The starting design was a 71-residue minibinder that rested its first two helices against a putative thioredoxin from Entamoeba, on a site made of strands and the loops and helices beside them. Every structure and every effect on binding described here was computed rather than measured.

Target sequence: MEIKEQQEFLNTISNGRTIVFYHSSSCPSCRSIEPFFDEQVKLCQNEQLQFLKVNITDFPEIAQENNIRSVPTFVSYVNGVSTKRFTGAYRDEVERMISKNIKMLNE

Starting binder: MRELQSNWIDEIADEPDNLVDILRFNARLFLRAGIFRSAAQKILDILERNGYTDAARRTRRLTREVLRAAQ

Predicted starting complex, target first:
Amino acid sequence: MEIKEQQEFLNTISNGRTIVFYHSSSCPSCRSIEPFFDEQVKLCQNEQLQFLKVNITDFPEIAQENNIRSVPTFVSYVNGVSTKRFTGAYRDEVERMISKNIKMLNE
Amino acid sequence: MRELQSNWIDEIADEPDNLVDILRFNARLFLRAGIFRSAAQKILDILERNGYTDAARRTRRLTREVLRAAQ
């Protein structure tokens, strides 16, 4: 889900497990990885894992508060606590982050 | 709830740099929730129990700096 307001971001990450894809409109590598990320989201639609997209140009305050220095960056949150992050358009890292969260949900 | 759920610590306990990063990137959240000292101590206990002496030293330094800055 592409957030439209800062409150959507705050409410979503505060409960459960959430993966946030930080991107910007003028980011070619973000556009390169986004279809893969979207496909992974569809594969997880029956899991209790939440997914957000945040455009850091539209939400510079979110980027600053969460220490986002470059895009694409993927951050995992558990009940509001950021637990893992990586920067770069790496499909294997996206898969790894998703798999870890699903494993933790099912334990 | 006196602290945020601590199951996130167990999730990454075998990654000492990740534990230090959790404390660093969430310091403001932990301070607002009143759990920074307890979160830092839990991270230190894990690092020391597993022999991650350098990460433990960095965590102690970070803890002092965050608490000093919060005065």

The target's Val81, on a strand, was surrounded by the binder's Trp8 from the first helix and Asn26, Leu29 and Phe30 from the second. Asn26 also hydrogen-bonded to the target's Ser82. Elsewhere on the second helix, Ile22 lay against the target's Thr83, Phe25 covered its Asn67 and Arg85, and Arg28 paired with its Glu65. Glu11, on the binder's first helix, reached the target's Arg17, Lys100 and Met104. This design served as the first parent sequence, and a variant took over only if it ranked better.

## Step 1: Position 11

Changing glutamate 11 to aspartate left the ranking about the same. The shorter acid kept the salt bridge to the target's Arg17, the backbone hydrogen bond to Lys100 and the contact with Met104, giving up only its packing against Lys100. The extra length apparently mattered little, and the parent sequence kept its glutamate.

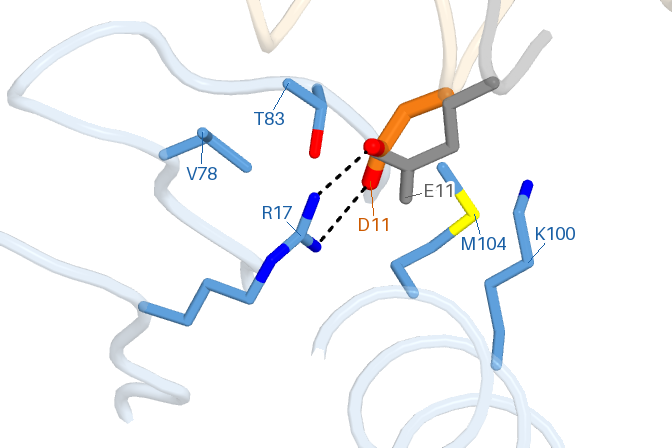
Glutamate 11 to aspartate, with the old side chain in gray, the new one in orange, and the target's Arg17, Lys100 and Met104 in blue. Dashes in these pictures mark polar contacts in a single prediction; the text follows the consensus of the predictions, so the two can differ.

## Step 2: Positions 18, 25 and 26

Three replacements on the second helix, asparagine 18 to aspartate, phenylalanine 25 to aspartate and asparagine 26 to histidine, ranked far worse. The variant could not be placed reliably on the target. Asn18 had only grazed the target's Lys84, so losing the packing of Phe25 or the hydrogen bonds of Asn26 seemed the likelier cause, though the effects could not be separated.

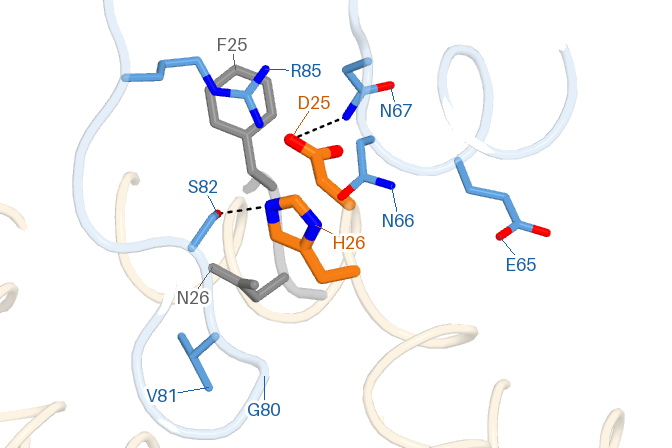
Asparagine 26 to histidine and phenylalanine 25 to aspartate, with the target's Asn67, Val81, Ser82 and Arg85.

## Step 3: Positions 12, 28 and 30

This step combined isoleucine 12 to valine, arginine 28 to histidine and phenylalanine 30 to asparagine. It ranked far worse, with no dependable model of the complex. Ile12 had scarcely met the target's Thr83, but the other two residues had clear roles. Histidine, short and mostly neutral, was probably a poor partner for the target's Glu65, and polar asparagine a poor cover for its Val81.

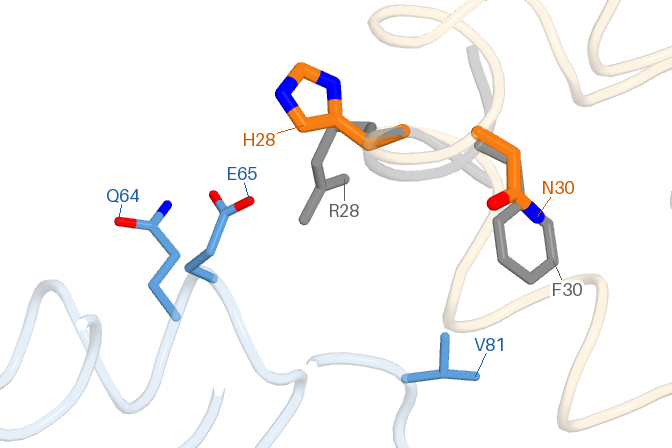
Arginine 28 to histidine and phenylalanine 30 to asparagine, overlaid on the parent's pose beside the target's Gln64, Glu65 and Val81.

## Step 4: Position 28

On its own, arginine 28 to phenylalanine ranked worse. The arginine had held the target's Glu65 through a salt bridge and a hydrogen bond to its backbone, and a phenyl ring could supply neither. The new pose was uncertain, but the result suggested that this spot favored a positively charged hydrogen-bond donor.

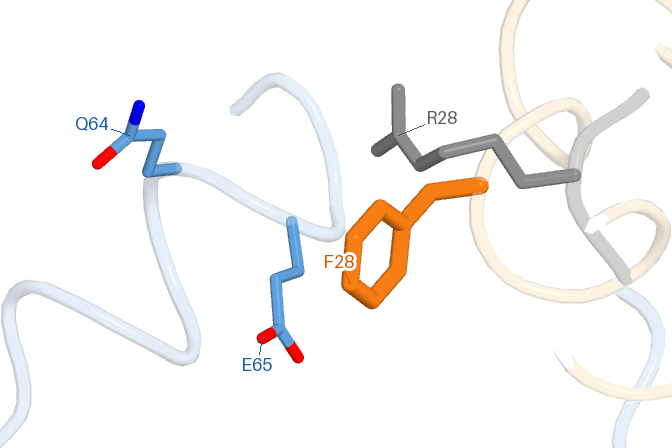
Arginine 28 to phenylalanine, near the target's Gln64 and Glu65.

## Step 5: Positions 11 and 29

Pairing glutamate 11 to aspartate with leucine 29 to phenylalanine gave a variant that ranked better, and it became the parent sequence. Where Leu29 had touched the target's Val81, the broader ring also covered Gly80 in the adjoining loop. Asp11 kept the salt bridge to the target's Arg17 and now leaned on its Thr83. The binder's Trp8, Ile12 and Glu15 also gained packing against the target's Val78, Thr83 and Lys84, respectively. Since aspartate alone had made little difference, the phenylalanine probably drove the gain in this background.

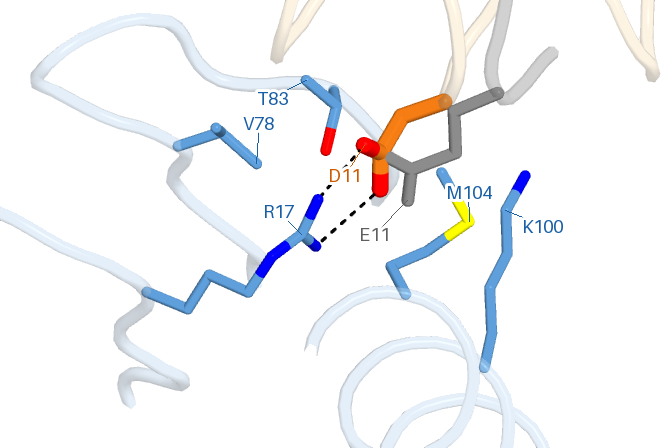
Glutamate 11 to aspartate, among the target's Arg17, Thr83, Lys100 and Met104.

## Step 6: Positions 4, 10 and 25

With leucine 4 to glutamate, aspartate 10 to arginine and phenylalanine 25 to asparagine, the design ranked worse. On the first helix, Glu4 and Arg10 made fuller contact with the target's Asn79 and Met104 than their predecessors had, but Arg10 also brought a positive charge close to the target's Arg17. Asn25 only brushed the target's Asn67 and Arg85, which the ring had covered. Repulsion, lost packing or both could have outweighed the gains.

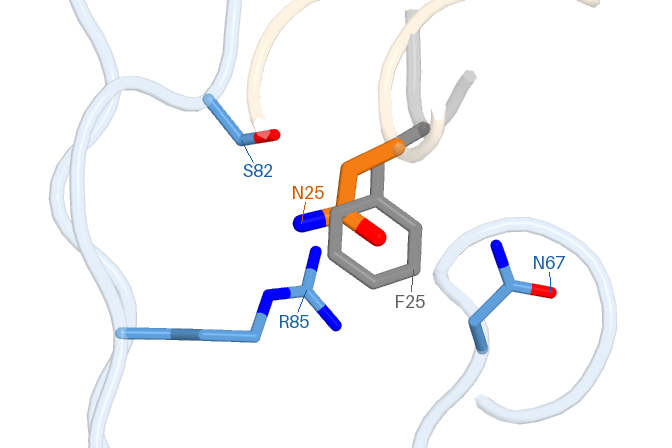
Phenylalanine 25 to asparagine, facing the target's Asn67, Ser82 and Arg85.

## Step 7: Positions 4 and 29

Leucine 4 to phenylalanine, together with phenylalanine 29 to isoleucine, ranked far worse and left the binder's placement unclear. Leu4 had been marginal, just reaching the target's Asn79, whereas Phe29 had lain across its Gly80 and Val81. Isoleucine branches close to the backbone and may have fitted this helical position less well than leucine or phenylalanine, although the new bulk at position 4 could also have contributed.

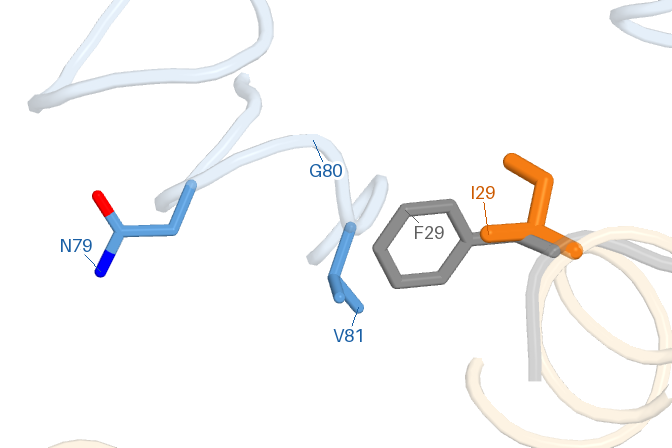
Phenylalanine 29 to isoleucine, beside the target's Asn79, Gly80 and Val81.

## Step 8: Positions 4, 15 and 30

Next came leucine 4 to tyrosine, glutamate 15 to aspartate and phenylalanine 30 to histidine, which ranked far worse. Glu15, in the loop between the binder's first two helices, had packed and formed a salt bridge with the target's Lys84, while Phe30 had rested on its Val81. A more polar ring beside that valine was a plausible liability, but without a trustworthy pose the cause stayed open.

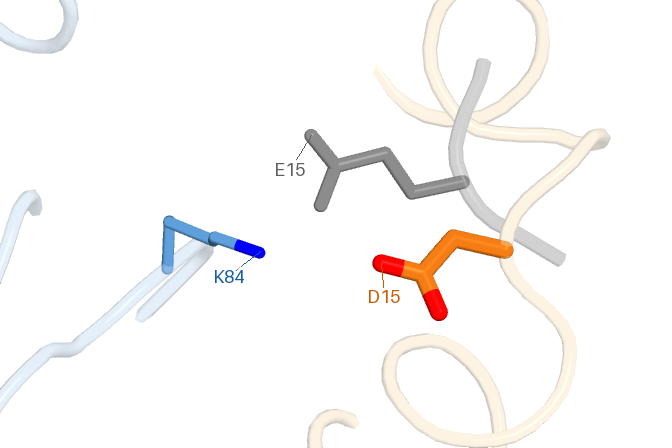
Glutamate 15 to aspartate, next to the target's Lys84.

## Step 9: Positions 25 and 30

The variant carrying phenylalanine 25 to isoleucine and phenylalanine 30 to serine ranked far worse. No convincing pose emerged. Both rings had been part of the interface, one on the target's Asn67 and Arg85 and the other on its Val81, so the smaller side chains probably took too much packing surface from the second helix.

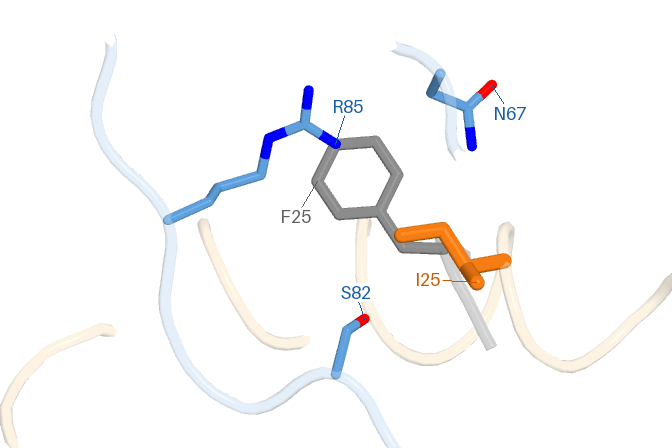
Phenylalanine 25 to isoleucine, overlaid on the parent's pose with the target's Asn67, Ser82 and Arg85.

## Step 10: Positions 15 and 29

Changing glutamate 15 to aspartate and phenylalanine 29 to arginine made the design rank worse. Asp15 kept the salt bridge to the target's Lys84 but no longer packed against it. Arg29 traded the ring's nonpolar contacts for hydrogen bonds to the target's Asn66 and the backbone of Gly80. At the target's Thr83, the binder's Asn18 gained a hydrogen bond to the backbone while Asp11 lost its packing. The new polar links, which must compete with water, apparently did not repay what was lost.

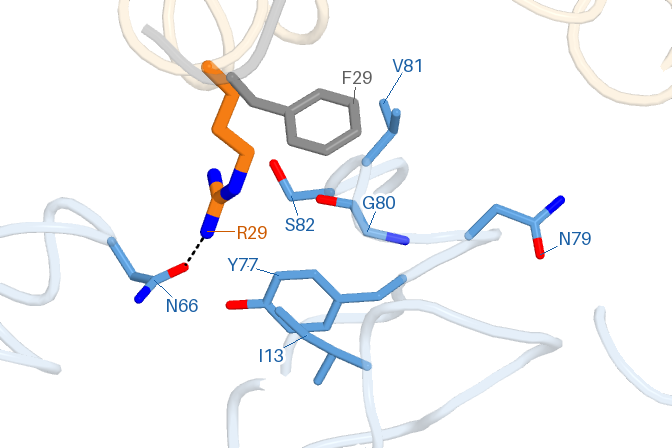
Phenylalanine 29 to arginine, with the target's Asn66, Gly80 and Val81.

## Step 11: Positions 7, 8 and 29

Asparagine 7 to arginine, tryptophan 8 to isoleucine and phenylalanine 29 to leucine together ranked worse. Position 7 went from glancing contacts to no lasting partner, Ile8 only skimmed the target's Val78 and Thr83, and Leu29 held its Val81 without covering Gly80. The binder's Asp11, Ile12 and Glu15 lost packing too. In this sequence, the first helix seemed to sit less snugly, though no single replacement could be blamed.

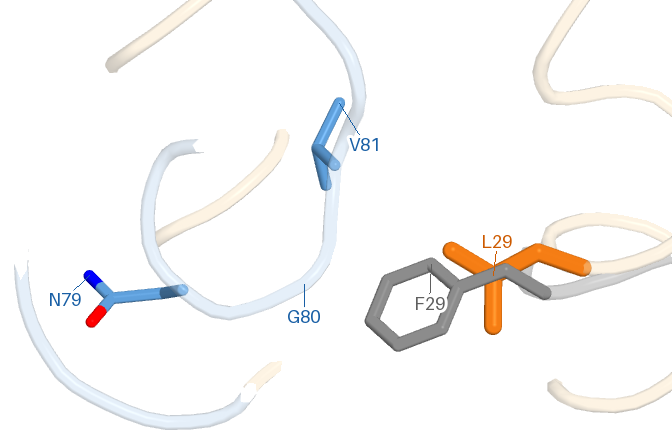
Phenylalanine 29 to leucine, near the target's Asn79, Gly80 and Val81.

## Step 12: Positions 11 and 25

The combination of aspartate 11 to serine and phenylalanine 25 to lysine ranked far worse, and its complex could not be modelled with confidence. Serine removed the charge that had paired with the target's Arg17. Lysine put a positive charge where a ring had lain against the target's Arg85, so it may have added repulsion to the loss of packing.

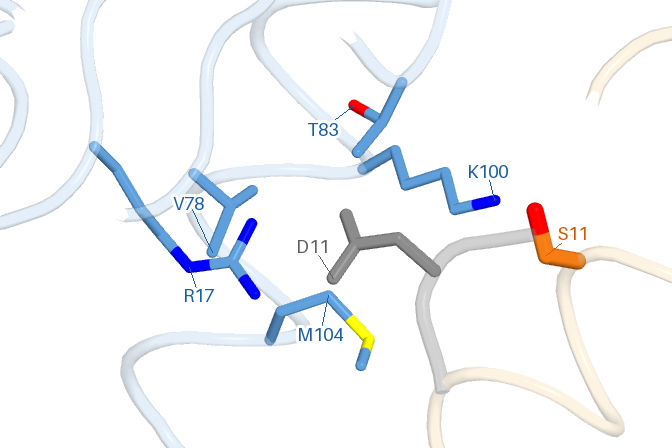
Aspartate 11 to serine, overlaid on the parent's pose among the target's Arg17, Thr83, Lys100 and Met104.

## Step 13: Position 12

A single replacement, isoleucine 12 to tyrosine, ranked far better and was carried into the parent sequence. From the first helix, isoleucine had reached only the target's Thr83. Tyrosine spanned Thr83 and Lys84 on the target's strand and Lys100 and Met104 on its helix. The ring probably suited the nonpolar surface offered by methionine and the long lysine stems.

Nearby, the binder's Trp8 gained contact with the target's Thr83, and Glu15 exchanged packing on the target's Lys84 for a salt bridge to its Lys100. The gain came even though the binder's Asp11 lost its links to the target's Arg17 and Thr83 and ended up near the like-charged Glu107.

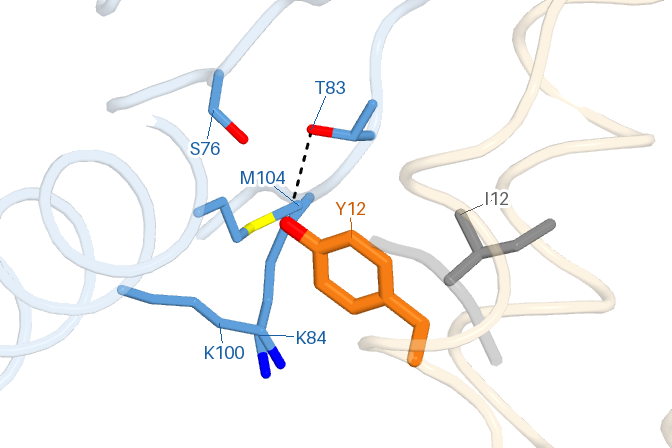
Isoleucine 12 to tyrosine, among the target's Thr83, Lys84, Lys100 and Met104.

## Step 14: Positions 5, 8 and 29

Glutamine 5 to valine, tryptophan 8 to isoleucine and phenylalanine 29 to leucine ranked better, and all three joined the parent sequence. Val5, on the first helix, just brushed the target's Val81, where glutamine had made no stable contact. Ile8 packed against the target's Val81 and Thr83 but gave up Val78, and Leu29 stayed on Val81. The binder's Arg32 also lost a salt bridge to the target's Glu65.

These contacts did not explain the improvement. The same replacements at positions 8 and 29 had been part of a setback in step 11, so context seemed to matter, whether through Tyr12, Val5 or the absence of Arg7.

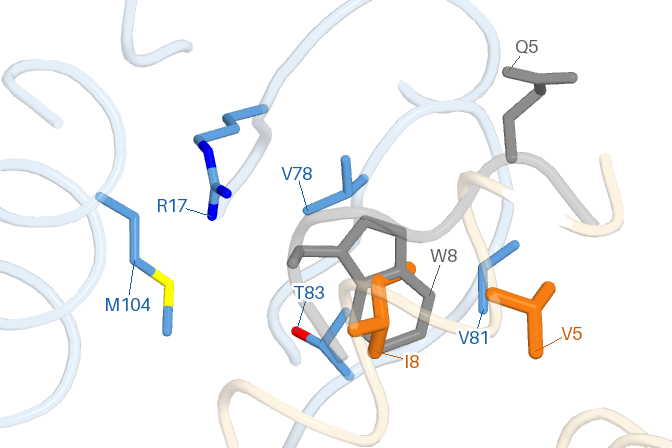
Tryptophan 8 to isoleucine and glutamine 5 to valine, with the target's Val78, Val81 and Thr83.

## Step 15: Position 8

After a change of isoleucine 8 to lysine, the design ranked far worse. Lysine lay along the target's Val78 and Thr83, but it left Val81 and brought its charge close to the target's Arg17. Repulsion and poorer cover of the valine were the likely costs, and new packing between the binder's Leu4 and the target's Asn79 did not offset them.

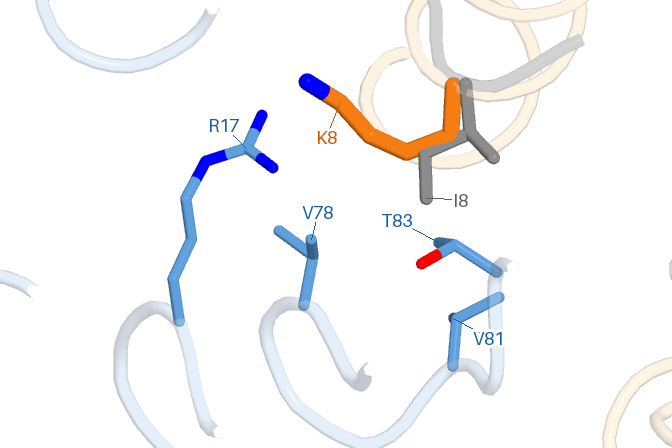
Isoleucine 8 to lysine, beside the target's Arg17, Val78, Val81 and Thr83.

## Step 16: Positions 8, 22 and 25

Isoleucine 8 to leucine, isoleucine 22 to tyrosine and phenylalanine 25 to alanine ranked far worse, with no reliable placement. Alanine could hardly have covered the target's Asn67 and Arg85 as the ring had, and tyrosine may have crowded its Thr83, where Ile22 had fitted. The milder change at position 8 could not be judged separately.

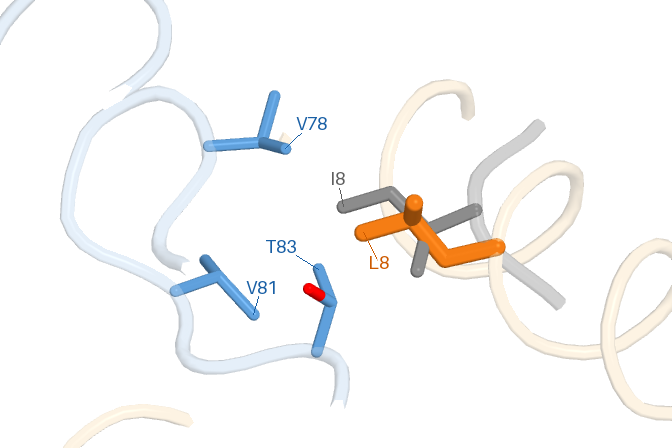
Isoleucine 8 to leucine, near the target's Val78, Val81 and Thr83.

## The design and its interface

The best design was the one from step 14, which ranked far better than the start and had a confidently predicted interface. It differed by Val5, Ile8, Asp11 and Tyr12, since position 29 had returned to leucine.

Final binder: MRELVSNIIDDYADEPDNLVDILRFNARLFLRAGIFRSAAQKILDILERNGYTDAARRTRRLTREVLRAAQ

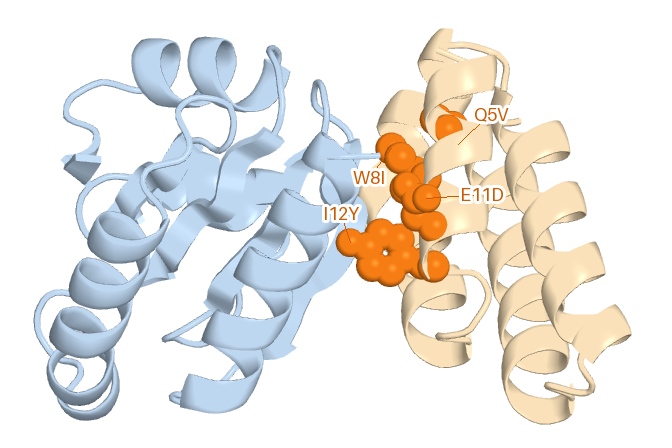
The whole final complex, with the target in pale blue, the binder in pale orange and the side chains that differ from the start as orange spheres.

The predictions favored a binder that surrounded the target's Val81 with nonpolar side chains: isoleucine or tryptophan at position 8 and leucine or phenylalanine at 29, depending on context, along with phenylalanine at 30. The clearest gain in predicted binding came from tyrosine at 12, bridging the target's strand and helix. Every variant that lost the binder's Phe25 or Phe30 ranked worse or far worse, although each carried other replacements too.

Around that core, the models favored the binder's Arg28 opposite the target's Glu65. The best design also retained Asn26 for hydrogen bonds to the target's Ser82, Ile22 and Asn18 at its Thr83, and Glu15 between its Lys84 and Lys100, while either acid served at binder position 11 when compared directly. The predictions argued against placing positive charge near the target's Arg17, shrinking the rings at binder positions 25 and 30, or exchanging the nonpolar cover of the target's Val81 for polar or charged side chains.